Interviewer: The target is ketosteroid isomerase from Pseudomonadota: MTSDEQLIRRLYDGFNQRDMEGVLVALADDVAWANGMEGTHIHGRDAVREYWTYQWSVIDPSVEPLSFAQSDDGSTIVEVHQIVRDLQGQVLLDEVIHHAFVVQGGRVQRFDIVGPSELKNVSY

The starting nanobody, numbered sequentially along its chain, is: EVQLVESGGGLVQAGGFLRLSCELRGSIASLYLMAWFRQAPGKEREFVAGMQGNTAYAEFVKGRFTISRDNAKSTVYLQMSSLKPEDTAIYFCARAPLGARITDPSSYRYWGRGTQVTVSS

This is the structural model for those sequences.
């Protein structure tokens, strides 16, 4: 298990436990983070804090990493089982998706949500 | 860049069928609330059907239309049957975050350009 994989596992664990500050310290100050709710990127820890604060007020997501792969460009590709519930517990989404992380200096520099078309050129 | 591309509209006789398609490009449709709205001439855009885990239908179309999706193609469908002249409208595909209010058009940030459905008597 690589140090990047360990960092990413801690990030998912913290996210699932709603440990805002524990997750934010894993991010670079100028992190680029995919806003899965809008489909754009947001920048910086303060923006990520605001995004998750809002997200957790309207939905109850959970993420479980299933497998890790390394890309030739240095990104870590994670196969993720994501379950999203509304605040009453009704399942809104139960899917396997892919995440991409760029880790630099022991911190996440970039996070992307990767679609099936982006994965068809990856043989790992 | 998120793009929603509708297709499948056309001219059909009353009692007929159409299947509308909405391909979501640049994003994964299953991660979002996806919906169909329609707008007839001189009328406001109105909710038809939506999907985010469970499905929801406007009361006036319930039982005649079915929303579904194909995650591999990132495509949402509206299967329309027993079509009536009153169903004549431009049909729009729209996307909102999970947990948004399904029937409220202001919840939807991304819209397709629409596909015309014309039902002749």
């Amino acid at each position: 298990m690589t140090s990047d994989e360990q960092l990413i596992r801690r990030l998912y664990d913290g996210f699932n436990q709603r440990d805002m500050e524990g997750v934010l310290v894993a991010l670079a100050d100028d992190v680029a983070w995919a806003n899965g709710m809008e489909g754009t990127h947001i920048h910086g820890r303060d923006a990520v804090r605001e995004y998750w604060t809002y997200q957790w007020s309207v939905i109850d997501p959970s993420v479980e990493p299933l497998s890790f792969a390394q890309s030739d460009d240095g990104s870590t590709i994670v196969e993720v089982h994501q379950i999203v519930r509304d605040l009453q517990g009704q399942v809104l989404l139960d899917e396997v998706i892919h995440h991409a992380f760029v880790v630099q200096g022991g911190r996440v520099q970039r996070f992307d949500i990767v679609g099936p078309s982006e994965l068809k050129n990856v043989s790992y | 860049e998120v793009q929603l591309v509708e297709s499948g509209g056309g001219l059909v006789q009353a009692g007929g069928f159409l299947r509308l398609s909405c391909e979501l490009r640049g994003s994964i449709a299953s991660l979002y609330l996806m919906a169909w709205f329609r707008q007839a001439p001189g009328k406001e855009r109105e909710f038809v059907a939506g999907m985010q885990g469970n499905t929801a239908y406007a009361e006036f179309v319930k039982g005649r239309f079915t929303i579904s999706r194909d995650n591999a193609k990132s495509t949402v469908y509206l299967q329309m049957s027993s079509l009536k002249p009153e169903d004549t409208a431009i049909y729009f595909c729209a996307r909102a975050p999970l947990g948004a209010r399904i029937t409220d058009p202001s919840s939807y940030r991304y819209w397709g350009r629409g596909t015309q459905v014309t039902v002749s008597s």

All structures and binding effects here are computed and would need testing by experiment.

What happens with R95S and Y110N in the binder's CDR3?

Designer: The pair is computed to be unfavorable. In the reference, the best design so far, R95 and Y110 both hydrogen-bond to the backbone of target E38. The variant has no reliable pose. Its shorter side chains probably cannot reach that backbone, though their separate effects are unknown.

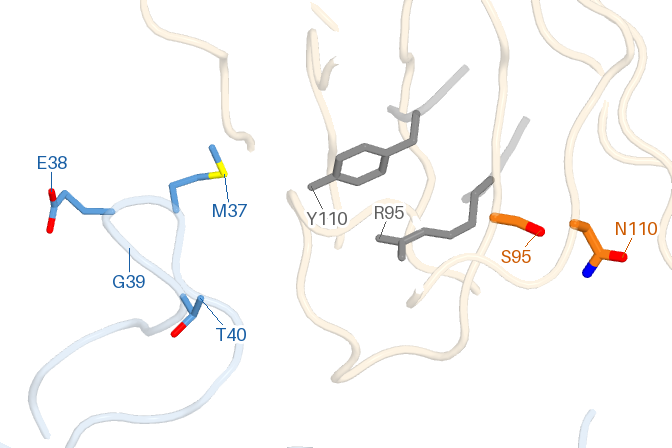
R95S and Y110N near target M37, E38, G39 and T40, with old side chains gray, new ones orange and target residues blue. The close-ups each come from a single predicted structure, whose polar contacts are dashed; the discussion ignores those that don't recur across predictions.

Interviewer: What about Y32F in CDR1 with P97I in CDR3?

Designer: Together they are computed to be strongly unfavorable. Binder Y32 hydrogen-bonds to the backbone of target G36, and both original residues rest against target M37. Phenylalanine lacks the hydroxyl and isoleucine lacks proline's backbone constraint, so either could explain why this variant cannot be placed with confidence.

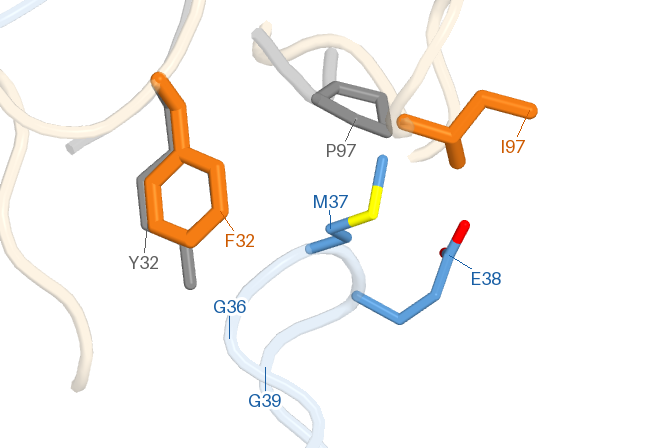
Y32F and P97I laid onto the reference pose, beside target G36 to G39.

Interviewer: And L31K in CDR1 with L98I in CDR3?

Designer: This variant is computed to be strongly unfavorable. Binder L31 contacts target L93 and I97, while binder L98 meets target V84, L92 and L93. The new pose is uncertain. A charge or a shifted side-chain branch may fit this hydrophobic patch poorly.

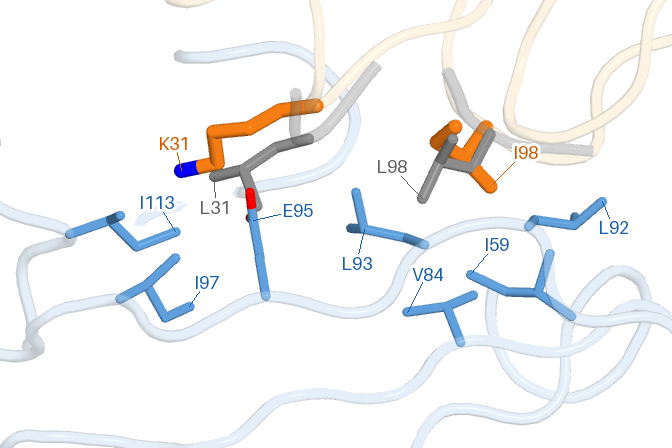
L31K and L98I with target residues including V84, L92, L93 and I97.

Interviewer: How does Q52L in CDR2 fare?

Designer: It is computed to be about neutral and is not kept. Either side chain lies against target L92, so extra hydrophobicity seems to add little here. Binder S27 gains a hydrogen bond to the backbone of target G39, without a net benefit.

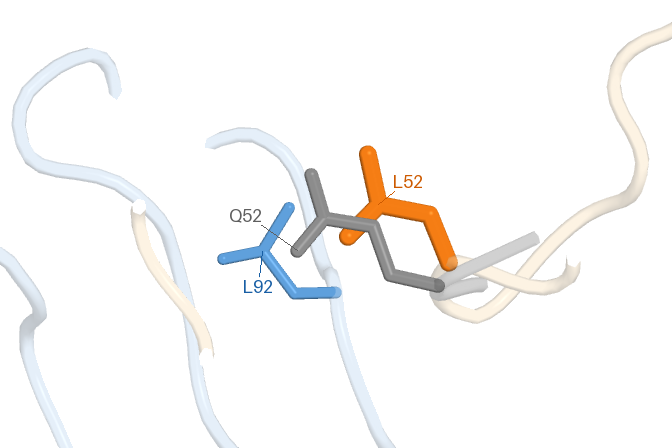
Q52L beside target L92.

Interviewer: What does S30W do in CDR1?

Designer: Its computed effect is unfavorable. The small serine sits against target E95, whereas tryptophan yields no dependable pose. The large ring may be hard to accommodate beside that acidic residue.

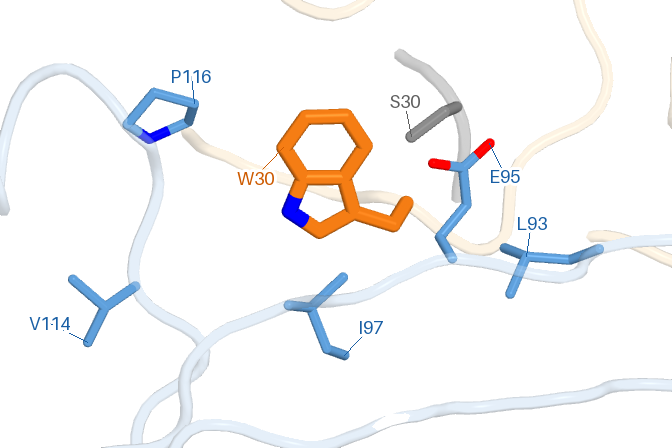
S30W laid onto the reference pose, near target L93, E95 and I97.

Interviewer: Suppose the binder carries L31F.

Designer: That is computed to be unfavorable. Leucine's contacts with target L93 and I97 give way to an uncertain placement. Phenylalanine is also hydrophobic, which suggests that size or shape matters here.

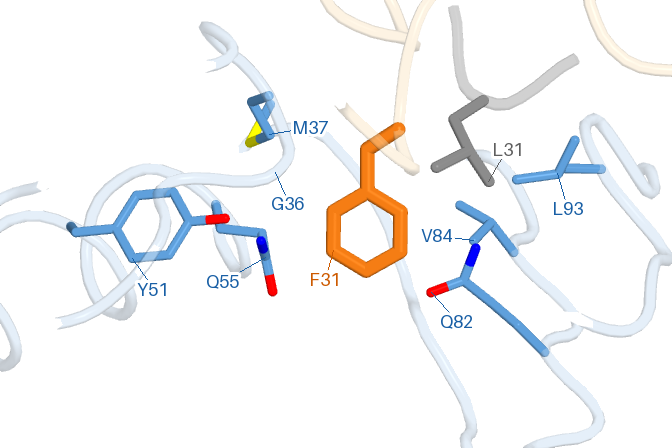
L31F with target residues including G36, M37, V84 and L93.

Interviewer: And L31I?

Designer: Isoleucine is also computed to be unfavorable, and it leaves the pose unresolved. It matches leucine in size but branches nearer the backbone, which may spoil the fit against target L93 and I97.

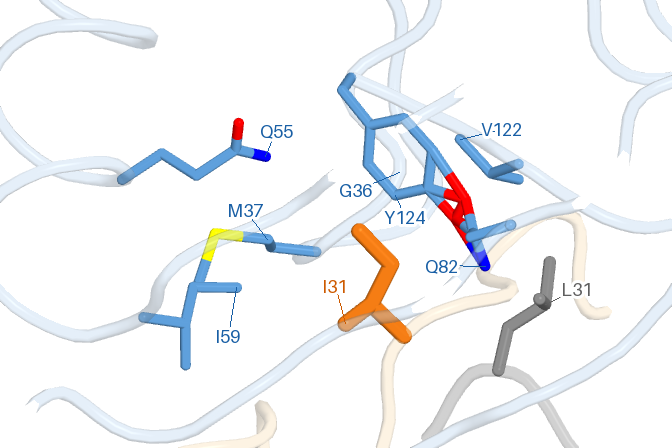
L31I with target residues including G36, M37, I59 and Q82.

Interviewer: What comes of G53A in CDR2?

Designer: The change is computed to be favorable, and this variant becomes the reference. Alanine keeps glycine's backbone-to-backbone hydrogen bond with target L92 and adds packing against target V91 and L92. Its methyl group plausibly fills space along the strand without disturbing that pairing.

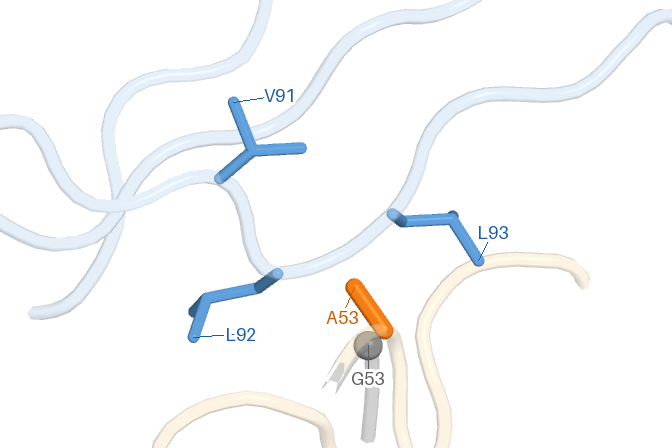
G53A beside target V91, L92 and L93.

Interviewer: With G53A in place, what does I28R in CDR1 do?

Designer: It is computed to be unfavorable. Isoleucine only grazes target I113, V114 and G115, while arginine settles against target P116. These contacts do not explain the result, but they show that gaining a contact need not improve a design.

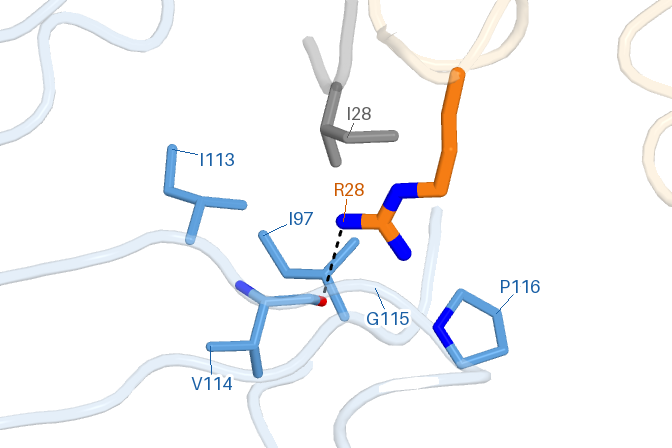
I28R near target I113 to P116, with the old binder laid onto the new pose.

Interviewer: How does L31I fare on this reference?

Designer: Here it is computed to be strongly unfavorable. Leucine contacts target L93, and isoleucine again gives no trustworthy pose. Losses in both backgrounds suggest a preference for leucine's particular shape.

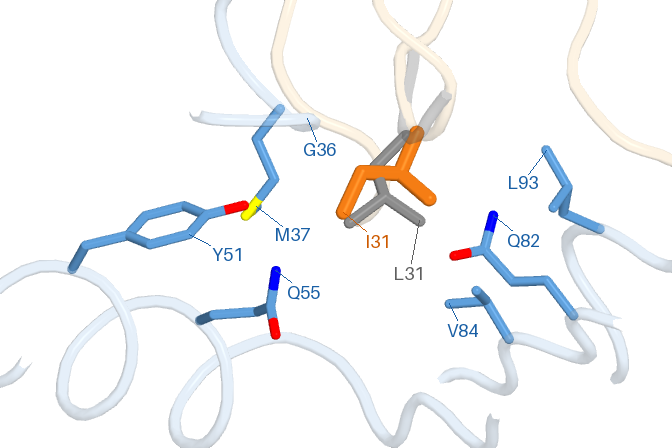
L31I with target residues including M37, Q82, V84 and L93.

Interviewer: What about Q52N in the binder?

Designer: Computed to be favorable, it joins G53A in the reference. Asparagine keeps glutamine's contact with target L92, and nearby binder N54 gains a hydrogen bond to the backbone of target V91. Since leucine makes no difference here, the shorter polar side chain may help by letting CDR2 settle against the strand.

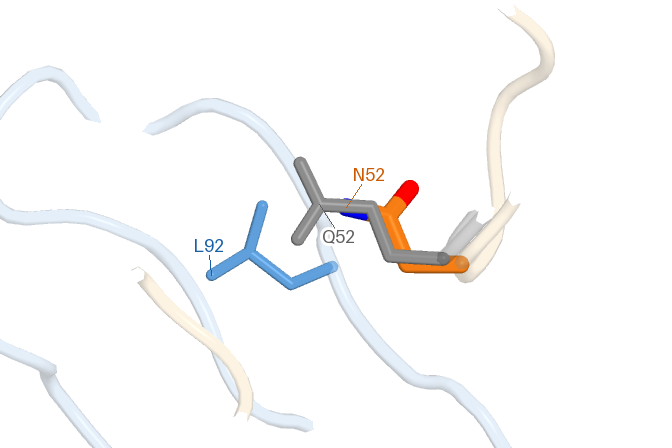
Q52N beside target L92.

Interviewer: What happens with P97V and G99L in CDR3?

Designer: The computed outcome is strongly unfavorable. Binder P97 leans on target M37, and binder G99 just brushes target I59 and L92. The variant has no clear placement. Proline and glycine both shape loops, so replacing either might distort CDR3.

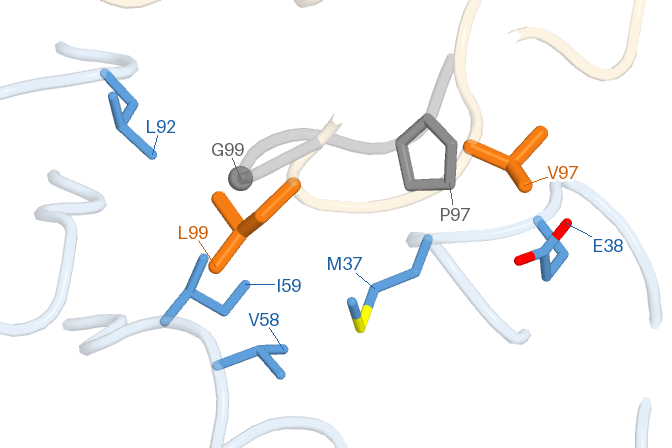
P97V and G99L laid onto the reference pose, near target M37, I59 and L92.

Interviewer: And I28T in CDR1?

Designer: Threonine is computed to be unfavorable. In this reference, isoleucine rests against target G115, whereas threonine only skims target G115 and P116. Taken with the arginine result, this may reflect a preference for a nonpolar side chain.

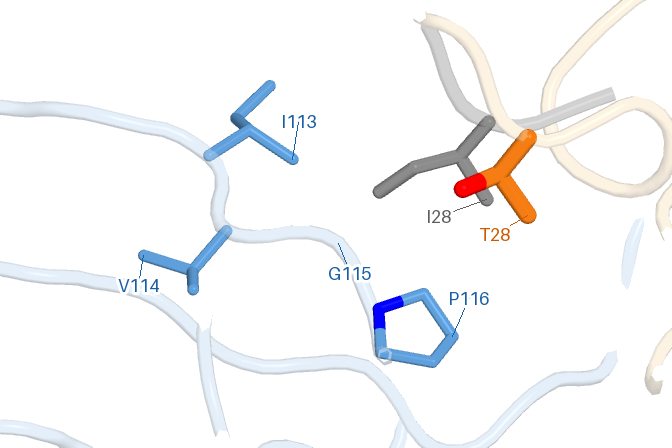
I28T beside target I113 to P116.

Interviewer: What does L98G do in CDR3?

Designer: It is computed to be strongly unfavorable. Leucine's packing against target V84, L92 and L93 dwindles to faint contact with target I59 and L92, and the pose shifts. Binder I28 and A53 lose their packing against target G115 and L92, respectively, and binder N54 loses its bond to target V91. New contacts appear, including hydrogen bonds from binder S30 to target E95 and binder Y110 to target E38, but they apparently cannot replace a hydrophobic anchor.

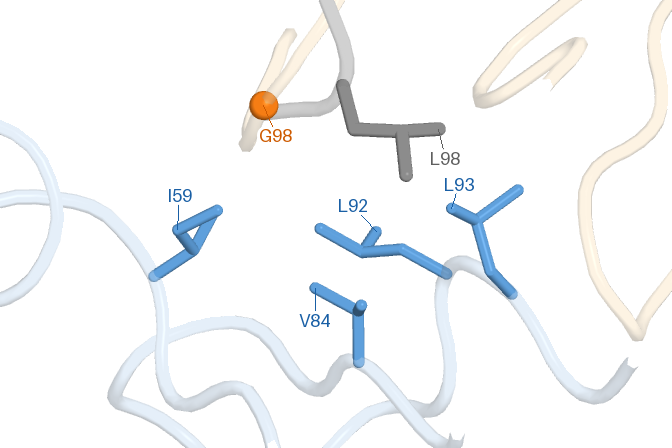
L98G with target I59, V84, L92 and L93.

Interviewer: What about A29G in CDR1 with A100L in CDR3?

Designer: The pair is computed to be favorable and is carried forward. Neither alanine has a steady target contact. The new glycine lightly touches target G36 and I113, and the leucine brushes target Y54. Elsewhere, binder L31 gains contact with target I59, while binder R95 loses its bond to the backbone of target E38. The benefit may come from the loops readjusting, and neither change can be credited alone.

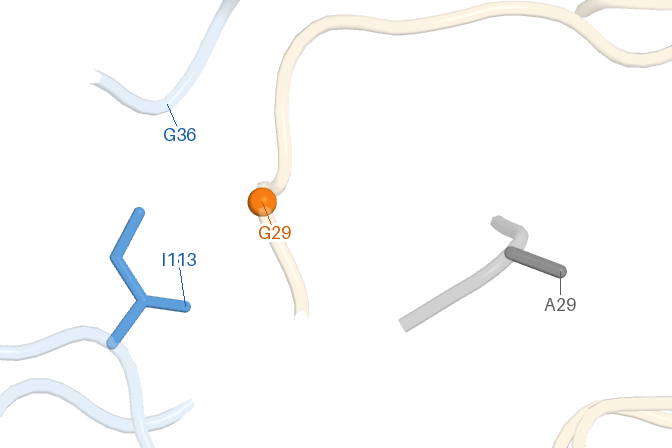
A29G near target G36 and I113, with the old binder laid onto the new pose.

Interviewer: Which design is best overall?

Designer: The one carrying A29G, Q52N, G53A and A100L. It is computed to be far more favorable than the start, with moderate confidence in its predicted interface. Its sequence is: EVQLVESGGGLVQAGGFLRLSCELRGSIGSLYLMAWFRQAPGKEREFVAGMNANTAYAEFVKGRFTISRDNAKSTVYLQMSSLKPEDTAIYFCARAPLGLRITDPSSYRYWGRGTQVTVSS

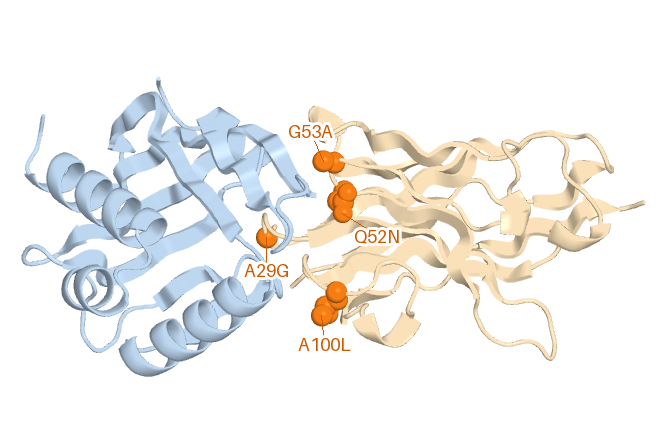
The final complex, with the target pale blue, the binder pale orange and side chains that differ from the start as orange spheres.

Interviewer: What does this target want from a binder?

Designer: The predictions favor leucine at binder positions 98 and 31. In the final model, the first covers target I59, V84, L92 and L93, and the second meets target G36, M37 and I59. In CDR2, they favor a short polar asparagine at 52 and a small alanine at 53, with binder A53 and N54 hydrogen-bonding to the backbone of target L92 and V91.

Polar contacts surround this core. Binder S30 hydrogen-bonds to target G36 and Q82, and binder Y110 to the backbone of target E38. Binder R69 and R109 form salt bridges with target E95 and E38, respectively, though no variant tests those. Binder G29 and L100 are favored as a pair.

The predictions argue against removing the binder's L98 side chain, or placing phenylalanine or isoleucine at 31, tryptophan at 30, or arginine or threonine at 28. They also favor retaining binder Y32, R95, P97, G99 and Y110, although that evidence comes only from paired changes.